Q: The target is a YgjP-like metallopeptidase domain-containing protein from unclassified Candidatus Peregrinibacteria.

Target sequence: MSFFSLQTETPTFTLKVSSRARRLRLIVKETGEVIVTCPRWISRRRATQFVVQHESWIAVQQEKARRREGPRYSLSGGSLEEYQENKERARTIVTGLIAEFNAHYTFSYGTVRIKNTSSRWGSCSAKGNLNFNYRIAFLPRHLAEYIVVHELCHLKELNHSKRFWECVAETIPHYDLCRAELRK

Starting nanobody, numbered sequentially along the chain: EVQLVESGGGTVQPGGSLRLSCEVSGTDAVIYYMGWDRQAPGKQRELVATITVHGGAKYADSVKGRFAISRDKDKNTVYLEMNNLKPEDTAVYYCDVNYGYFDSSVMGMSWGQGTQVTVSS

A model of the two together, with the target as the first chain:
Amino acid sequence: MSFFSLQTETPTFTLKVSSRARRLRLIVKETGEVIVTCPRWISRRRATQFVVQHESWIAVQQEKARRREGPRYSLSGGSLEEYQENKERARTIVTGLIAEFNAHYTFSYGTVRIKNTSSRWGSCSAKGNLNFNYRIAFLPRHLAEYIVVHELCHLKELNHSKRFWECVAETIPHYDLCRAELRK
Amino acid sequence: EVQLVESGGGTVQPGGSLRLSCEVSGTDAVIYYMGWDRQAPGKQRELVATITVHGGAKYADSVKGRFAISRDKDKNTVYLEMNNLKPEDTAVYYCDVNYGYFDSSVMGMSWGQGTQVTVSS
Repeated sequence: MSFFSLQTETPTFTLKVSSRARRLRLIVKETGEVIVTCPRWISRRRATQFVVQHESWIAVQQEKARRREGPRYSLSGGSLEEYQENKERARTIVTGLIAEFNAHYTFSYGTVRIKNTSSRWGSCSAKGNLNFNYRIAFLPRHLAEYIVVHELCHLKELNHSKRFWECVAETIPHYDLCRAELRK
Repeated sequence: EVQLVESGGGTVQPGGSLRLSCEVSGTDAVIYYMGWDRQAPGKQRELVATITVHGGAKYADSVKGRFAISRDKDKNTVYLEMNNLKPEDTAVYYCDVNYGYFDSSVMGMSWGQGTQVTVSS
């Protein structure tokens, strides 16, 4: 399996070339449409890289654009049946994301467990064991990424200090938007 | 308006080293990424390296292990250490910055004027 098999799809966007533009500009419209305006000398490949760099931010803006009460991500109401049906899919998602992001961090960790709890999305023990709620399988990718990176960074910083958030921001620069979305 | 000023370019022999720097000024925006693009003669502009404001770095495959990007948090300055330079690294190098504004649905990226790097015997 190549590392590309773990990547999410690039957000759909419309590329507009402008002879007067001197910079790249990305806007997420109220419809959720993503429009990138670029100078003539910027390739579609380079514009796509810019879009990919901001895919988590784009997803948050698209959610805001829906204007209705956004999806509420809940930890309550899980059943043993739901847990059993989704545990292995959650493990696959989590282990794939760990591999992807830990290529950057190179932390050592112990076991990875998928849990059915009502209190939190994840945890990291002092011994470096990582736990994730099976409901992570129901989240949009940008939130699952944030939760996984959050717990990875606890391998370095156990509390939510400035150093902890600096660690998270190394790969999830828009982590504050992810936090806000999970607390709706 | 965002202003970016690159420096440190020049001519070196193959295997040589250079250090580029870029100072970013003139913005009230939130900076998310800083980085370096390059454009060789007859080629399209390509991303070389990028860094988050908290230090996470990524590189093009062609420069991994030879180039190192870093930043100075206090001065909005980004650096590119280029080692073991090859003739194919010859290009104009452009500093880039990715930025947004609070509570905005707009993300921008700007480049500087560029600094020439030439690797020749």

A: All structures and binding outcomes here are computer predictions, not measurements.

Q: Does Y33E, in the binder's CDR1, gain or lose affinity relative to the starting design?

A: It is predicted to lose a great deal. Tyr33 lies against the target's Gln53, His54 and Pro173 and hydrogen-bonds to the backbone of Gln53. Glutamate still bonds to Gln53 but gives up the packing, and binder Met109 loses target Leu24. A polar contact apparently cannot replace the ring's broad surface.

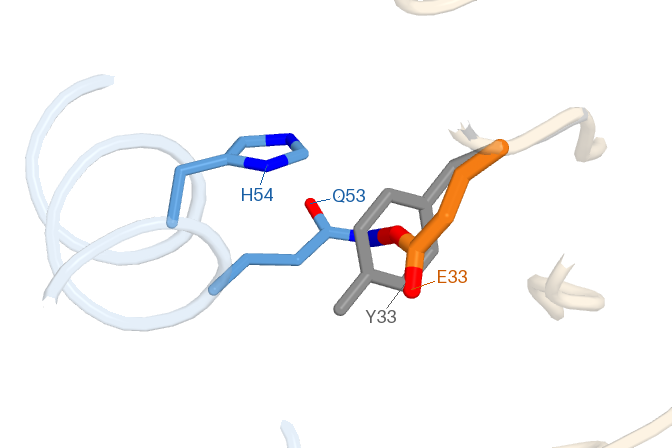
Y33E beside target Gln53 and His54, with the old binder overlaid on the new pose, the old side chain gray, the new orange and target residues blue. In every panel, a dashed line is a polar contact in that particular model; the text follows the consensus of the predictions, so the two can differ.

Q: What does S105Y, in CDR3, do to the strength of the complex?

A: Nothing notable is predicted, so the starting design remains the current lead. Ser105 bonds to the backbone of target Val28 through both its main chain and its side chain. Tyrosine keeps only the main-chain bond but rests against target Gln61, which may offset the loss.

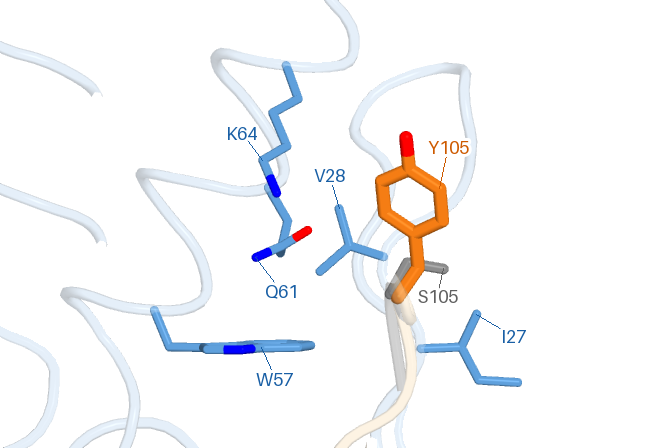
S105Y with target Ile27, Val28, Trp57, Gln61 and Lys64.

Q: Verdict on M107L, also in CDR3?

A: Beneficial in the model, and it becomes the current lead. Both residues pair backbones with target Leu26 and nestle against Phe50, His54 and Trp57 on a target helix. Elsewhere, binder Tyr32 gains contact with target His54, and binder Asn98 a hydrogen bond to target Gln53. Leucine is less flexible than methionine and may fill this largely aromatic site with less freedom to lose.

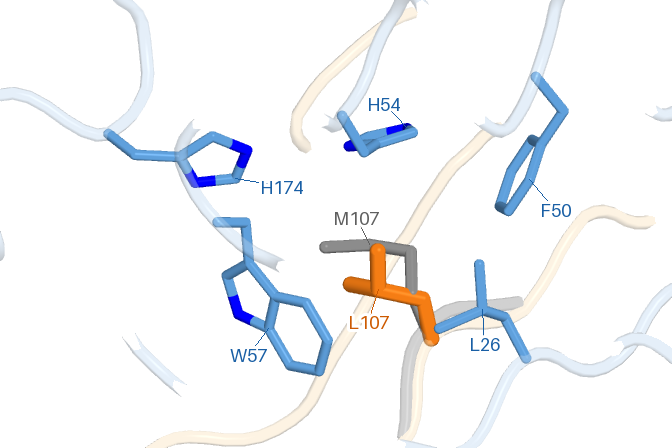
M107L with target Leu26, Phe50, His54, Trp57 and His174.

Q: Does G100Y, in the same loop, reduce the binder's affinity?

A: Yes, it is predicted to. Gly100 has no consistent target contact, whereas tyrosine reaches the target's Trp57 and Leu177 and hydrogen-bonds to Asp176. Binder Tyr32 also gains contacts. However, binder Thr50 and Asn98 both lose their bonds to target Gln53, and Asn98 trades target Phe50 for His54. The added bulk seems to unsettle more useful interactions than it creates.

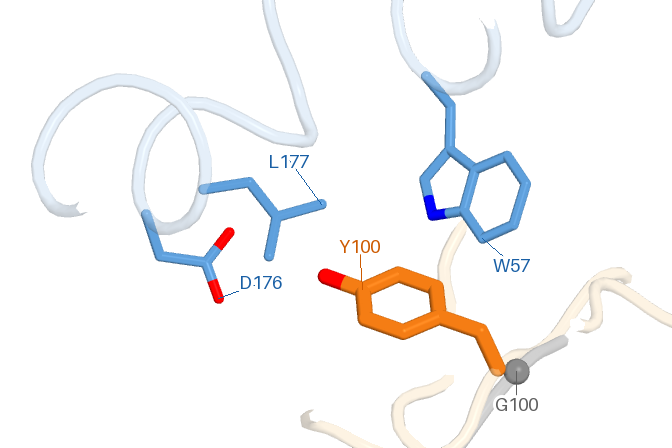
G100Y with target Trp57, Asp176 and Leu177.

Q: Is L107T better, worse or a tie?

A: Far worse, by prediction. No reliable binding pose emerges, so there are no new contacts to read. Threonine is shorter and more polar than leucine, and probably a poor partner for the rings of the target's Phe50, His54 and Trp57.

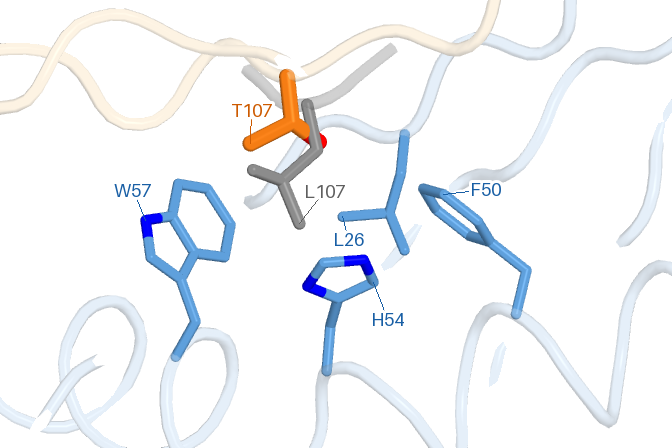
L107T overlaid on the earlier design's pose, with target Leu26, Phe50, His54 and Trp57.

Q: What is the expected effect of S110R, in CDR3?

A: It is expected to diminish binding. Ser110 only grazes target Arg23, while arginine presses against it, bringing two positive charges together. Binder Thr50 and Asn98 lose their bonds to target Gln53, and binder Leu107 loses target Phe50. Repulsion is a likely cause.

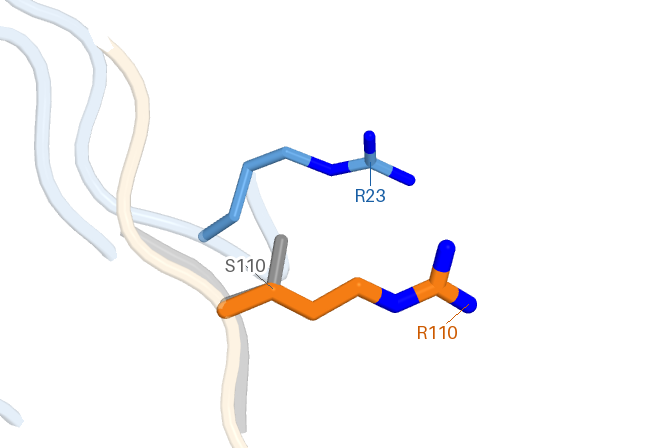
S110R with target Arg23.

Q: Does Y33R gain or lose affinity against the current lead?

A: It loses predicted affinity. Where tyrosine covers the target's Gln53, His54 and Pro173, arginine merely brushes Gln53, and the binder shifts. Binder Tyr32 picks up Pro173, but Thr50 and Asn98 release Gln53, and binder Leu47 leaves target Phe3. A long, charged chain seems unable to stand in for the ring.

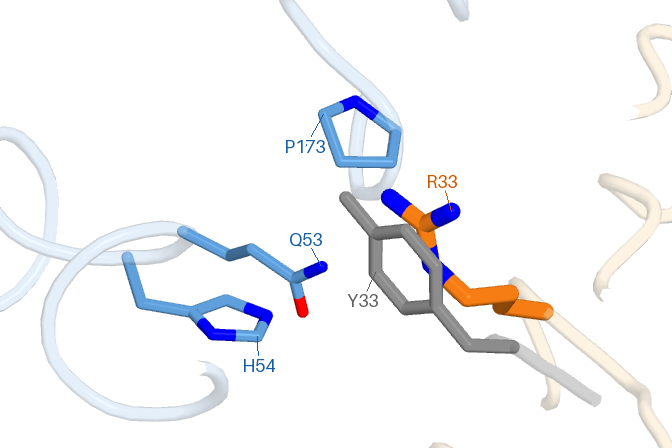
Y33R with target Gln53, His54 and Pro173.

Q: What does Y33I do to the complex?

A: It weakens the modelled complex. Isoleucine retains the target's Gln53 and His54 but misses Pro173. The pose moves, and binder Arg45, Leu47 and Thr50 lose their respective contacts with target Trp41, Phe3 and Gln53. Hydrophobicity alone appears insufficient here.

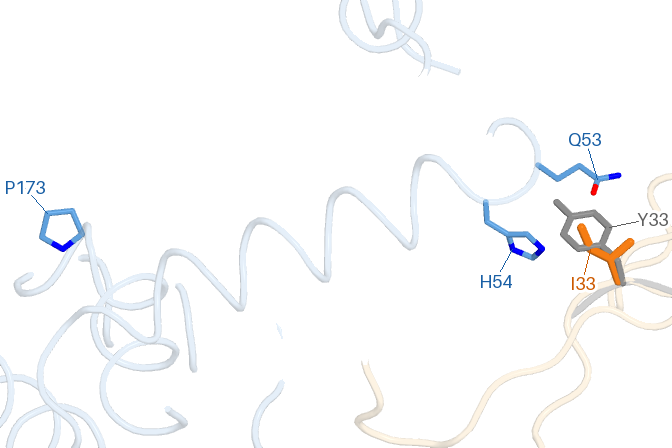
Y33I with target Gln53, His54 and Pro173.

Q: Verdict on L107Y?

A: Predicted to be severely detrimental. The model cannot place this binder with confidence. Leucine's space among the target's Phe50, His54 and Trp57 may be too tight for a rigid ring, especially with the binder's backbone paired to target Leu26.

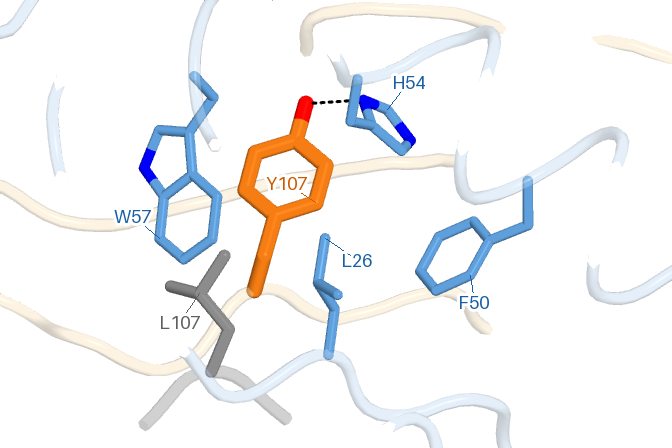
L107Y with target Leu26, Phe50, His54 and Trp57.

Q: Does L107V reduce affinity?

A: Yes, in the prediction. Valine keeps the backbone bond to target Leu26 and touches the same three rings, while binder Asn98 exchanges its bond to target Gln53 for contact with target His54. Being one carbon smaller, valine probably fills the site less completely, though its own contacts do not show that.

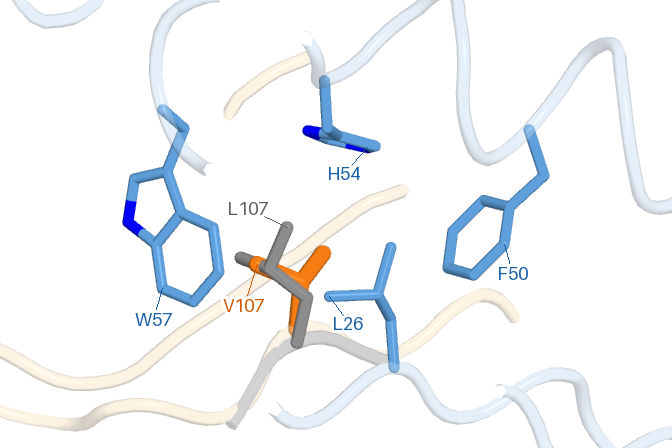
L107V with target Leu26, Phe50, His54 and Trp57.

Q: Better, worse or a tie for Y32E, in CDR1?

A: Worse, as computed. Tyr32 leans on the target's His54 and His174, and glutamate keeps only His54. Binder Ser105 gains packing against target Val28, but that apparently does not make up for the missing ring.

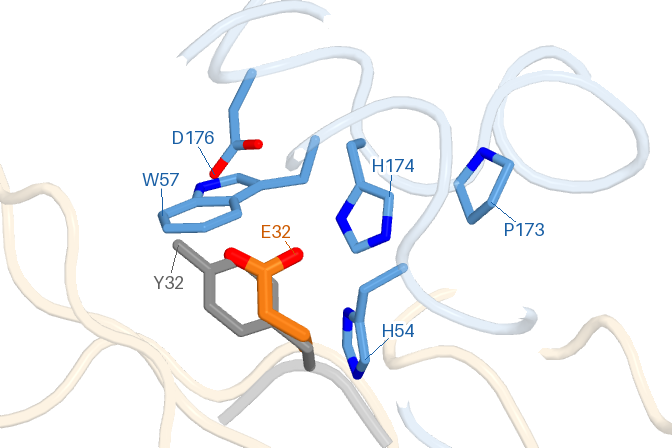
Y32E with target His54, Trp57, Pro173, His174 and Asp176.

Q: What should S104G, in CDR3, do to binding?

A: It is expected to weaken it. Serine and glycine alike only skim the target's Trp57 and Gln61. Next door, though, binder Ser105 loses both bonds to target Val28, and binder Trp111 loses target Trp41, while the binder's Thr52 and His54 find target Glu170. Glycine may loosen the loop that holds position 105 in place.

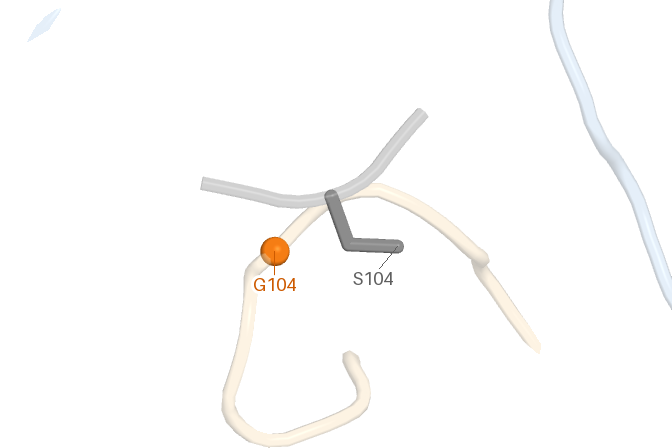
S104G, with no target residue near enough to be drawn.

Q: Does Y33F gain or lose affinity?

A: Neither, in the model, so the current lead keeps tyrosine. Phenylalanine covers the same target residues, Gln53, His54 and Pro173, although binder Arg45 and Trp111 lose target Trp41. This suggests that the ring matters much more than its hydroxyl.

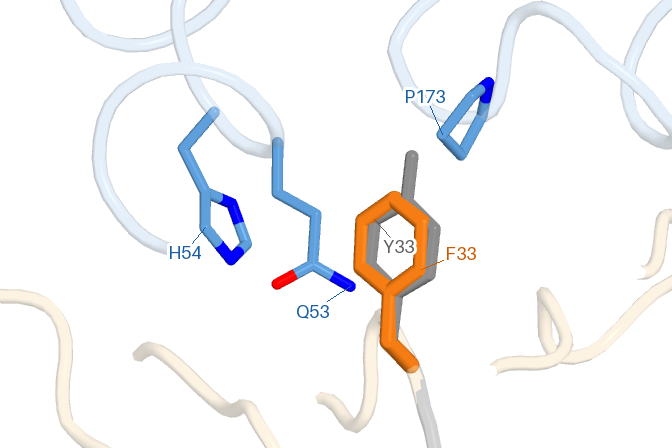
Y33F with target Gln53, His54 and Pro173.

Q: What does Y33L do to the strength of the complex?

A: It is predicted to weaken it. Of tyrosine's three target partners, leucine retains only Gln53. The binder repositions, its Gln44 meeting target Ser43 while its Thr50 and Asn98 lose their bonds to Gln53. As with isoleucine, an aliphatic chain seems to lack the reach and flat face this surface suits.

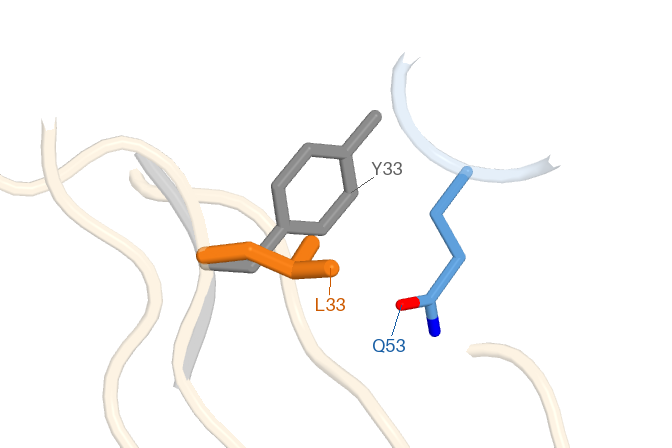
Y33L with target Gln53, the old binder overlaid on the new pose.

Q: Verdict on M109W, in CDR3?

A: Strongly detrimental, by prediction. Met109 pairs backbones with target Leu24 and sits among the target's Leu24, Arg46 and Phe50. Tryptophan keeps all of that and adds Ile42, and binder Asn98 and Trp111 gain contacts too. Yet binder Arg45, Leu47 and Thr50 lose target Trp41, Phe3 and Gln53, respectively. The bulky ring may wedge that face of the nanobody away.

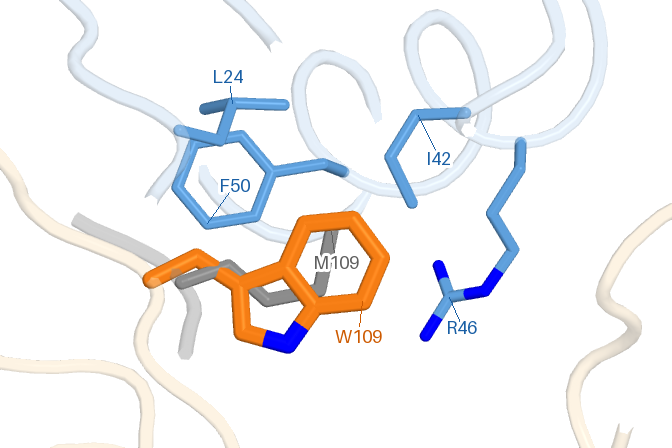
M109W with target Leu24, Ile42, Arg46 and Phe50.

Q: Does S105L reduce affinity?

A: Yes, it lowers predicted affinity. Leucine keeps the main-chain bond to target Val28, forfeits serine's side-chain bond and touches target Gln61. Tyrosine makes the same trade in the starting design with no clear cost. Its larger ring may compensate better, but the contacts do not explain the difference.

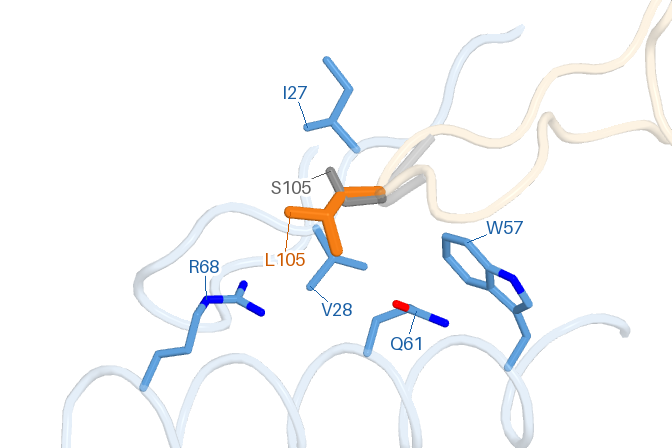
S105L with target Ile27, Val28, Trp57, Gln61 and Arg68.

Q: Is L107E better, worse or a tie?

A: Much worse in the model, which finds no dependable pose. Burying a negative charge where leucine meets the target's Phe50, His54 and Trp57 would probably cost more in lost hydration than the site repays.

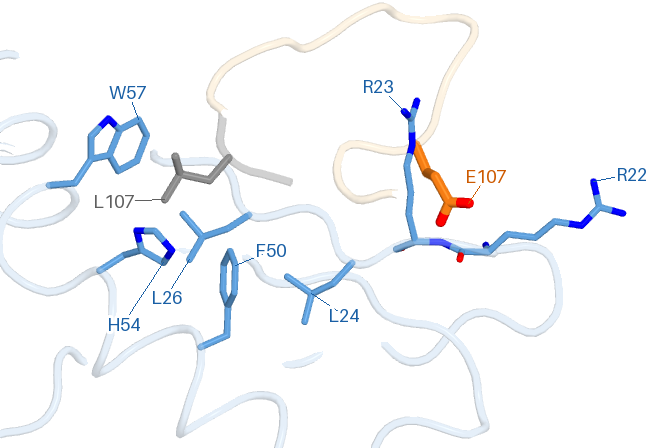
L107E overlaid on the earlier design's pose, with target Arg22, Arg23, Leu24, Leu26, Phe50, His54 and Trp57.

Q: What is the expected effect of S105N?

A: It is expected to enhance binding, and it becomes the current lead. Like serine, asparagine bonds to the backbone of target Val28 through both main chain and side chain. Its amide may offer better geometry, but the contacts are the same and do not account for the gain.

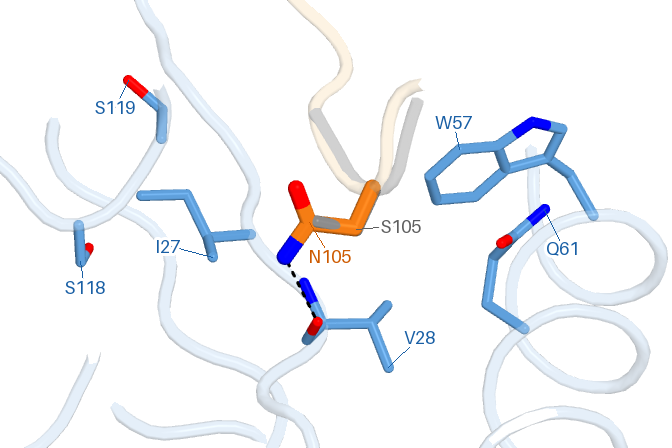
S105N with target Ile27, Val28, Trp57, Gln61, Ser118 and Ser119, the old binder overlaid on the new pose.

Q: Which design is best overall?

A: M107L+S105N, which has a confidently modelled interface and is predicted to bind far better than the starting design.

Its sequence: EVQLVESGGGTVQPGGSLRLSCEVSGTDAVIYYMGWDRQAPGKQRELVATITVHGGAKYADSVKGRFAISRDKDKNTVYLEMNNLKPEDTAVYYCDVNYGYFDSNVLGMSWGQGTQVTVSS

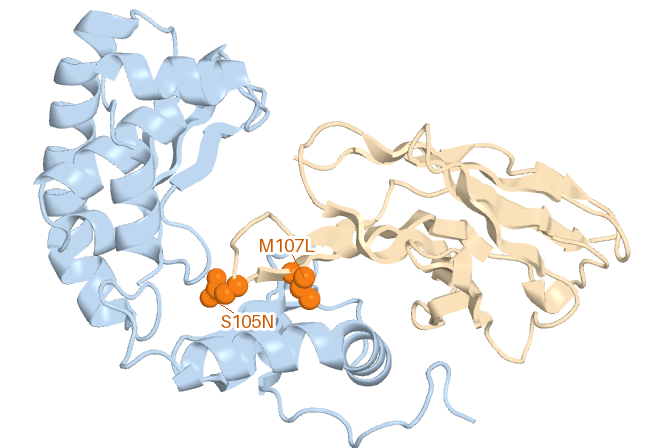
The whole final complex, with the target pale blue, the binder pale orange and the side chains that differ from the start as orange spheres.

Q: What does this target want from a binder?

A: The predictions favor a CDR3 that runs along the target's strand, with binder positions 105, 107 and 109 pairing backbones with Val28, Leu26 and Leu24. Position 107 wants a medium-sized hydrophobic side chain against target Phe50, His54 and Trp57, and leucine does best. Position 105 does best with asparagine, whose side chain also bonds to Val28, and 109 prefers methionine to tryptophan. In CDR1, position 33 wants an aromatic ring, and 32 prefers tyrosine to glutamate.

Around this core, binder Asp37 and Asp96 form salt bridges with target Arg46, while binder Glu1 and Asp103 pair with target Arg23 and Arg183. Binder Trp111 rests on the target's Arg23, Leu24 and Ile42. No edit tests these positions directly. The bonds from binder Thr50 and Asn98 to target Gln53 also look worth preserving, since many designs with weaker predicted binding lose one or both.

The predictions disfavor smaller, polar, charged or aromatic replacements at 107, non-aromatic residues at 33, bulky rings at 100 and 109, glycine at 104, leucine at 105, and a positive charge at 110 beside target Arg23. They favor a close fit over extra contacts that disturb the rest of the interface.